Substitutions in a minibinder against a Mycetocola phosphotransferase

The target is an aminoglycoside phosphotransferase family protein from Mycetocola. The site combines helices and loops, taking in the N-terminal tail, an aromatic patch bordered by aspartates, and a cluster of arginines. All structures and outcomes here are computed rather than measured, with effects on binding estimated from modelled complexes.

Target sequence: MTHLPAADIRIDEALVSELLRSGAPALAHHAPVASGEGFDAVMYRVGPAHAVRLPRRAHAADLIEIEQRWLPVLSEGVATQTPVALLAGKACAEFPRPWSIVPWIEGETVASLPVAERSQVAADLARFVADFQRAAPASAPANAYRGVPLQNRDHDVRGRLLGDTIPQSPELLEIWEQALRAPVWNGPALWLHGDLHPGNLIALDGALTGVIDFGDLTAGDPATDVATAWLTLNKEDRAVFFETFEPSYDLDEPLLERAQGWALLMATAILSAVPDNTNLVGIARHTLDQLLTEERGLF

The starting minibinder, 73 residues long: MLTEEEAEEKLDKLLDYMSLLTLGEATPEQKREFVELFEFFDNNQDIMKRLLGGDFEKYYYRLKMYYEKVINE

Co-folded model of the target and the binder:
């Protein structure tokens, strides 16, 4: 974890125990154990199978509510575990925000696995992406930076490619230009995770068991999540991914071009925002290498 | 020169105002302060990136959406 602003409410074991006693008494005999903290949320493990997920700040309460509303439905359609709200905790005097009981997901991030050891993840990931990408209602969360037409992001991405974020590369610029020339998605808006890099994927014994961090959940262009093929996998395992991938739409060249554009966008965003985060930078550099491998072609 | 603590306070205030804008509850003065704080971070994105890290795009684009709505009222 990088430096985080302080939470605006003190969250500790005693608070979590109090919430369990009042909102989930069947779990209250467990001593909560701090198990993670990000910008938006704090996690406490509760027994072998559960965790409490609490928003750290007022603005993160909306993200918890989005998870509570949508993940129960979306998680039924996929084989992996998600931070689905098994119980939607109510605000109270001690904690005036929603909170959730979620599954404890065993495993390690896919990012911690060597890329060459991700072959079983490839097939599992293809199934997750295809199963998750269902038609979304008009009430799905809006998002201005994921799932949108790539032209909307051109100013930022072009600035990264032509500026100081990475060494300038005619090949990477051409990948971006090709993605912009591809026809925009003209099908229904489909559900998207929005941030499917290997740091948000959990593996146990080489199999994909969990997908985490739905803070970018939205509806839009499915190419956005197909970008995980370059963010997560090498060339051989991308072949496994696409052989396994059975989406509800026709997988065509324009979609693959846009997916490479989304991968490039996400890689350059990491390098621009978190150049000192070694793990995320590793993901970004892997992605750039894989995109350049595609430019050189298979045949 | 802004300290880390001062930058965190500005970001906290900016995000609090975003929550009020989401609810339609921001006063005219809170909208003016929101605009000033967003413009500060938009002109100092390195600070914002340091504070938000991997969440930078999520919050920057949410804030920008509200900013554009407020300045076009």

Each variant is made from the best design so far, called the reference, and compared with it.

The first variant combines S19D, R50E and Y61F. Binder S19 grazes target A58 and H59, R50 grazes target H3, and Y61 lies against target Y145 and R153, hydrogen bonding to R153 and D156. The modelled interface improves, and this becomes the reference. D19 forms a salt bridge with target R57 and hydrogen bonds to H59, despite the like charge of target D8 nearby. F61 gives up the hydrogen bonds but keeps the packing and adds target A144, while E50 stays peripheral. The aspartate is a plausible contributor, though no substitution is isolated here.

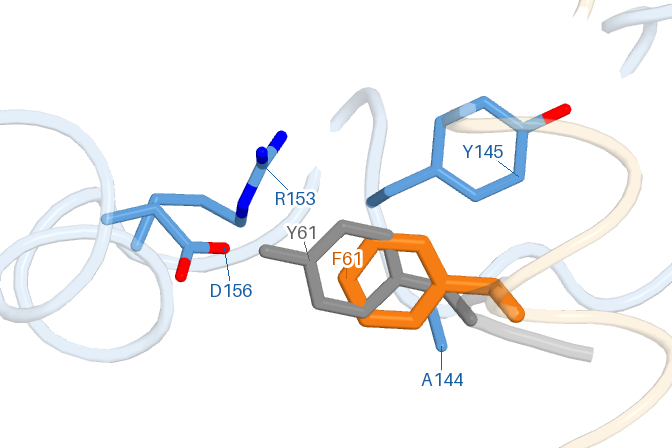
Y61F beside target A144, Y145, R153 and D156, with the old side chain gray, the new one orange and target residues blue. The close-ups each come from a single predicted structure, whose polar contacts are dashed; the description keeps to bonds found in a majority of the models.

Next, D19S is paired with K58R. Binder D19, on helix 1, engages target R57, A58 and H59, and K58, on helix 4, forms a salt bridge with target D40. The pair is predicted to be harmless, and the reference stays. Serine loses the R57 bridge but retains a hydrogen bond to the H59 backbone, while arginine reaches target D213 and D216 as well as D40. A loss and a gain may be cancelling.

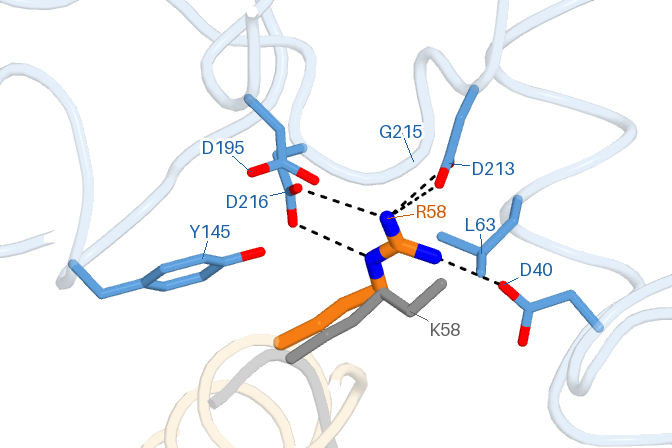
K58R among target D40, Y145, D213, G215 and D216.

E50H changes a helix 3 residue that only brushes target M1 and T2. The modelled interface is essentially unchanged, and the substitution is not kept. Histidine just skims T2, so the position probably has little contact to lose.

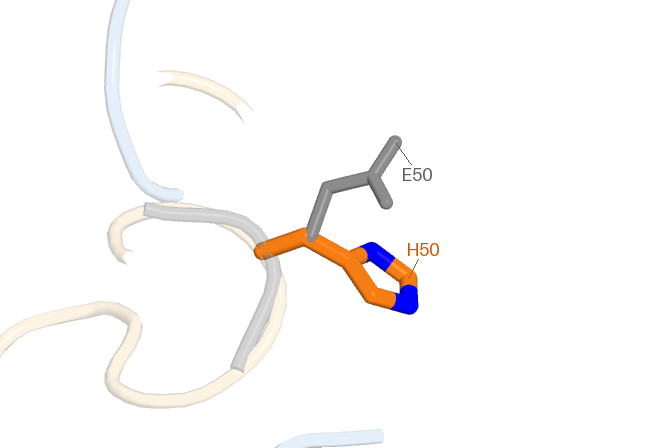
E50H, with no target residue close enough to be drawn.

K49S, E57Q and K58R come together. Binder K49 hydrogen bonds to target S272, E57 forms salt bridges with target R146, R153 and R160, and K58 pairs with target D40. This variant is expected to be a much weaker binder, and it cannot be placed reliably on the target. Since K58R was tolerated alongside D19S, removing the charge that faces the arginine cluster is a natural suspect, but K49S may share the blame.

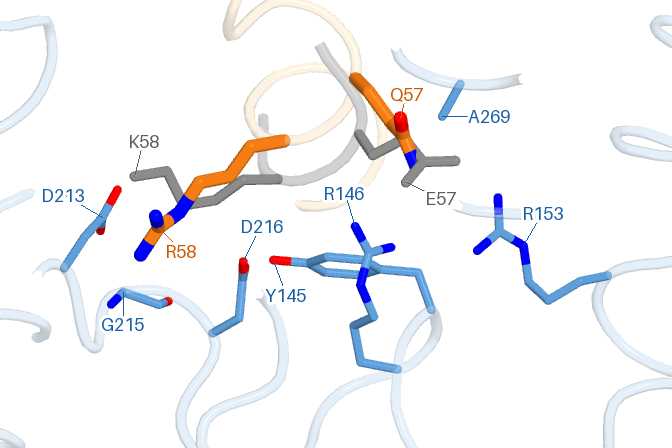
E57Q and K58R laid onto the earlier design's pose, near target Y145, R146, R153, D213 and D216.

D19E with K58T lengthens the acid facing target R57 and H59 and removes the lysine paired with target D40. The combination is predicted to be very harmful, leaving no dependable binding geometry. Glutamate may overshoot the aspartate's partners, or the short, neutral threonine may leave D40 poorly compensated.

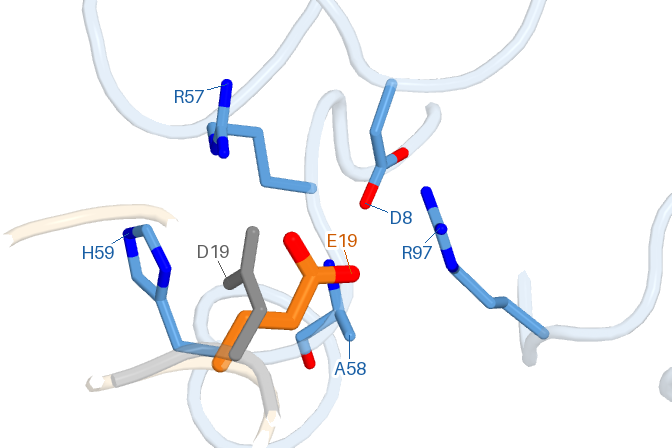
D19E laid onto the earlier design's pose, near target D8, R57, A58 and H59.

D19M alone replaces the carboxylate bonded to target R57 and H59 with a hydrophobic chain. The result is a poorer predicted binder. Methionine rests against H59 without the salt bridge or hydrogen bonds, and binder D12 shifts from target H3 to R57. Serine at least kept a hydrogen bond to the target backbone, which suggests that position 19 is better served by a polar group than by packing alone.

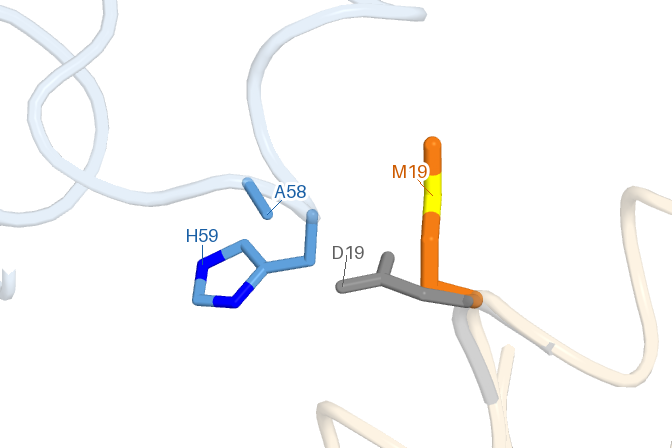
D19M beside target A58 and H59, with the old binder laid onto the new pose.

E57D shortens the helix 4 acid that meets target R146, R153 and R160. The modelled interface deteriorates. Aspartate keeps those salt bridges, but binder R62 loses its bridge to target D40, and binder K49 loses its hydrogen bond to target S272 and sits near the like charge of R160. The binder probably has to shift for the shorter side chain to reach, so length seems to matter even when charge is preserved.

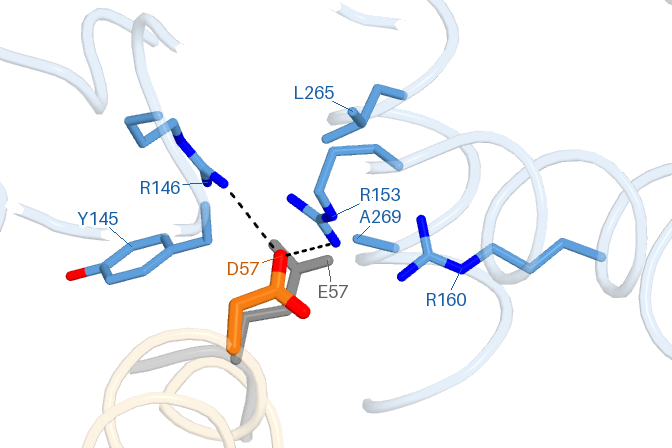
E57D facing target Y145, R146, R153 and R160.

K49T replaces the helix 3 lysine that hydrogen bonds to target S272 and leans on A273. It is predicted to be harmless, though it is not carried forward. Threonine keeps the A273 contact, and the hydrogen bond appears dispensable.

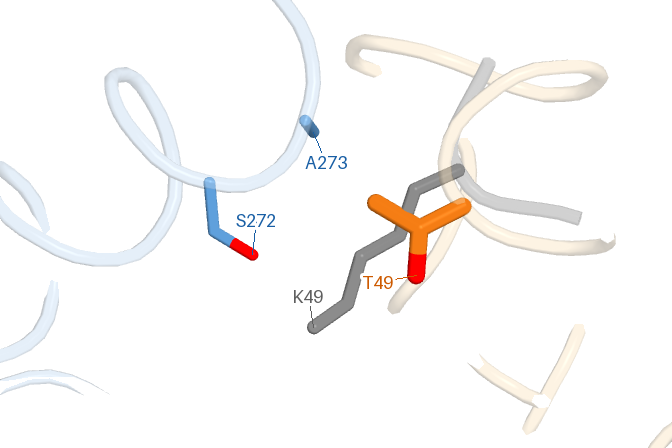
K49T next to target S272 and A273.

Another variant combines L11Q, D55F and R62F. Binder L11 scarcely reaches target H3, D55 sits against target F39, and R62 bridges to target D40 while touching H59. It is a far poorer predicted binder, with no trustworthy pose. Bulky rings in place of charged helix 4 residues could crowd the surface around F39 and would forfeit the salt bridge, but the individual effects cannot be separated.

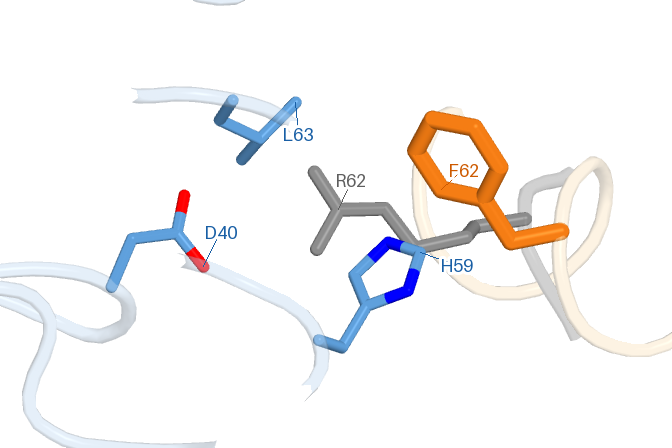
R62F near target D40, H59 and L63.

E4G removes a helix 1 side chain in marginal contact with target M1. Predicted binding is about the same, and the reference stands. Glycine makes no persistent contact, as befits a position at the fringe of the site.

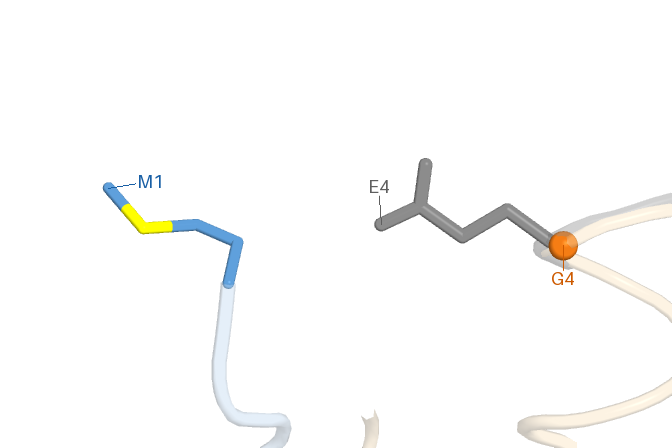
E4G near target M1.

T22S takes a methyl group from a helix 1 residue lying against target H59. It is predicted to be helpful and joins the reference. Serine still touches H59, and the gains appear on helix 4: binder E57 meets target A269, K58 bridges to target D213, and R62 hydrogen bonds to target H59. Binder K49 loses its bond to target S272. The smaller side chain may let the whole binder settle a little differently.

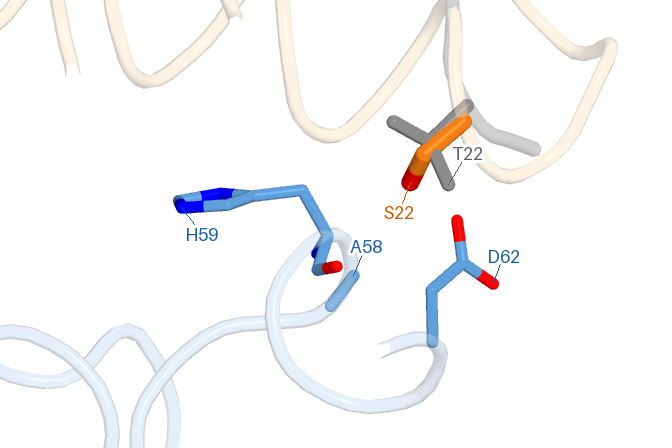
T22S beside target A58, H59 and D62.

D12M replaces the helix 1 aspartate that touches and hydrogen bonds to target H3. The modelled interface deteriorates sharply. Methionine contacts target P5 instead, and binder L51 loses both its packing and its backbone hydrogen bond with H3. The aspartate probably helps hold the target's tail where it can pair with L51.

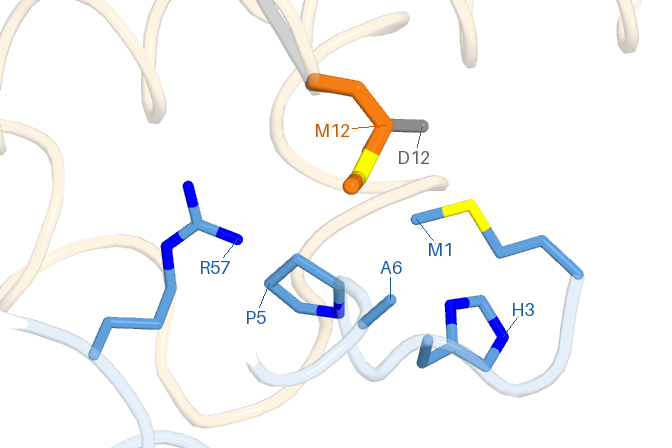
D12M among target M1, H3, P5, A6 and R57.

D19S and S22T restore the starting residues where binder D19 bonds to target R57 and H59 and S22 touches H59. This variant is expected to be a weaker binder. S19 keeps only its hydrogen bond to the H59 backbone, T22 merely grazes target D62, and binder L23 comes away from target A58. Undoing T22S could account for the decline by itself, so the share due to D19S is uncertain.

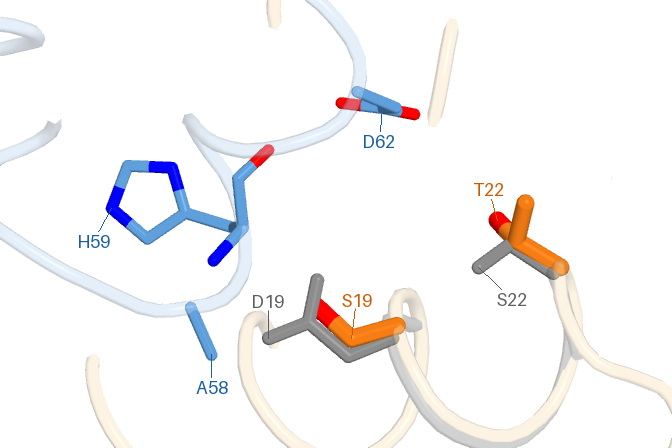
D19S and S22T near target A58, H59 and D62, with the old binder laid onto the new pose.

E4L, L11Q and F61Y follow. Binder E4 and L11 lightly touch target M1 and H3 respectively, while F61 rests on target Y145 and R153. The set is predicted to be harmful. L4 and Q11 remain marginal. Tyrosine regains the hydrogen bond to target D156 but no longer lies against R153, and binder K58 loses its bridge to target D213. The hydroxyl may draw the ring into a less useful position, though the other substitutions could contribute.

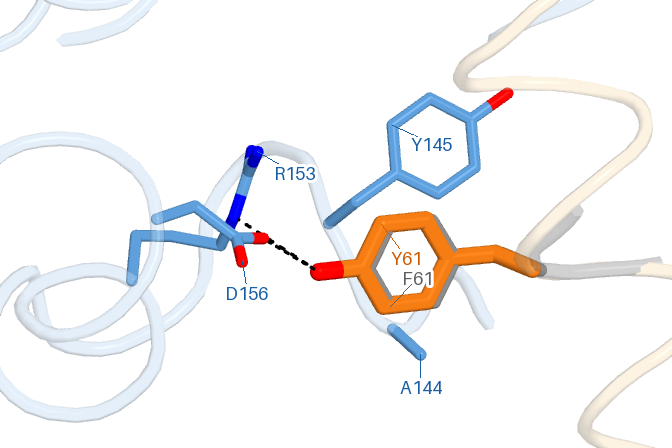
F61Y beside target A144, Y145, R153 and D156.

M18F is paired with E50R. Binder M18 lies against target H59, and E50 brushes target M1 and T2. The variant is a better predicted binder and becomes the reference. F18 keeps the H59 contact, binder L15 joins it there, and binder R62 hydrogen bonds to the H59 backbone, although binder K58 loses its bridge to target D213. R50 hardly reaches T2. Since histidine at position 50 made little difference, better packing around H59 is the likelier explanation, but M18F is not tested alone.

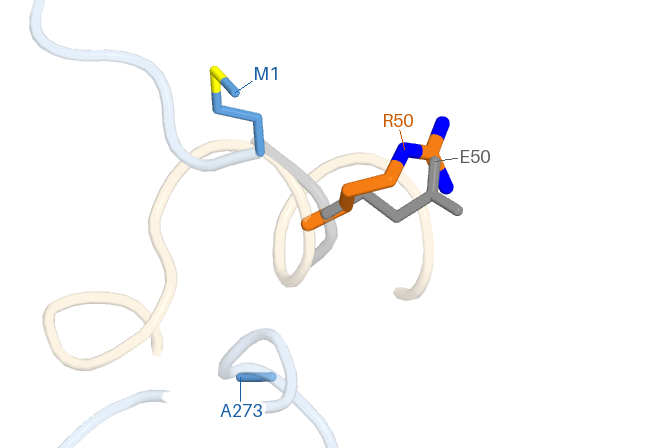
E50R with target M1 and A273.

R50I, E57D and R62W are then combined. Binder R50 skims target T2, E57 pairs with the target's arginine cluster, and R62 bonds to the target H59 backbone while touching L63. The variant is expected to be a much weaker binder, and its placement is too uncertain to read contacts from. E57D was already unfavorable alone, and a rigid tryptophan may fit badly where the flexible arginine lay.

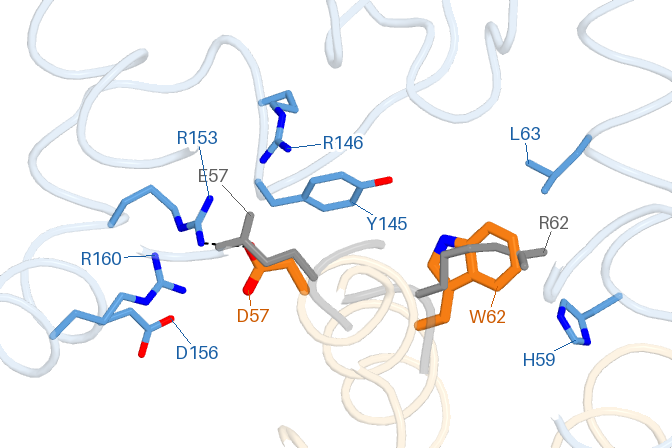
E57D and R62W with target H59, L63, R146, R153 and R160.

D19S comes with Y59R. Binder D19 engages target R57, A58 and H59, while Y59 nestles against target F39, D40 and H59, hydrogen bonding to D40 and H59. The pair is predicted to be severely harmful, and no reliable complex emerges. Earlier designs with S19 kept a defined pose, so suspicion falls mainly on losing the tyrosine, whose ring and hydroxyl suit this partly aromatic, partly polar surface.

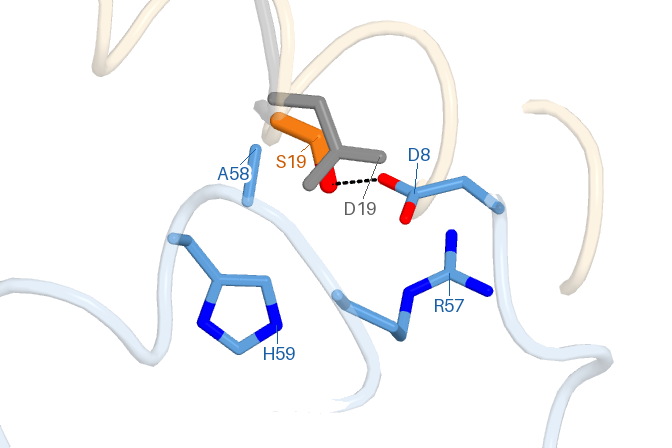
D19S near target D8, R57, A58 and H59.

The best design overall is the reference produced by M18F and E50R. With position 50 back to arginine, it differs from the start by M18F, S19D, T22S and Y61F. It is a far better predicted binder than the starting design, and its interface is modelled with confidence.

Its sequence: MLTEEEAEEKLDKLLDYFDLLSLGEATPEQKREFVELFEFFDNNQDIMKRLLGGDFEKYYFRLKMYYEKVINE

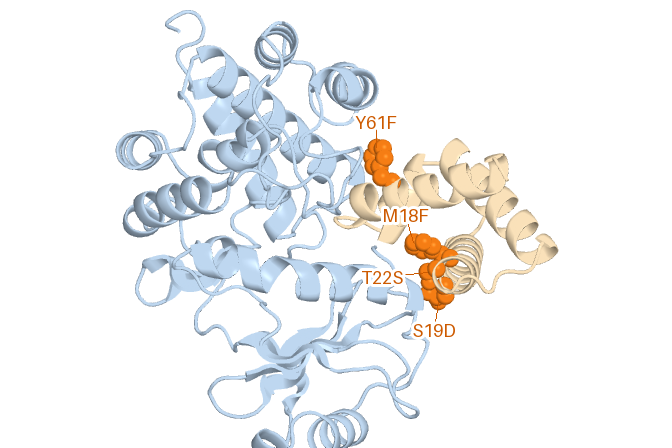
The final complex, with the target pale blue, the binder pale orange and side chains that differ from the start as orange spheres.

The predictions favor a binder that surrounds target H59 using helices 1 and 4. On helix 1, that means hydrophobic packing from L15 and F18, a small serine at 22, and an aspartate at 19 to meet target R57 and the adjoining backbone. Binder D12 and the backbone of L51 hold the target's tail at H3. On helix 4, they favor a full-length glutamate at 57 for target R146, R153 and R160, a positive side chain at 58 for target D40, tyrosine at 59 against target F39, D40 and H59, phenylalanine at 61 against target Y145 and R153, and arginine at 62. The preferences at 18, 58, 59, 61 and 62 rest on combined substitutions and are less certain, and the roles of L15 and L51 rest on contacts alone.

Binder positions 4, 49 and 50 tolerate the single substitutions tried. The predictions argue against methionine in place of the aspartates at 12 or 19 and against a shorter acid at 57. More tentatively, they disfavor neutralizing 57 or 58, replacing the tyrosine at 59, or putting a large aromatic ring at 62.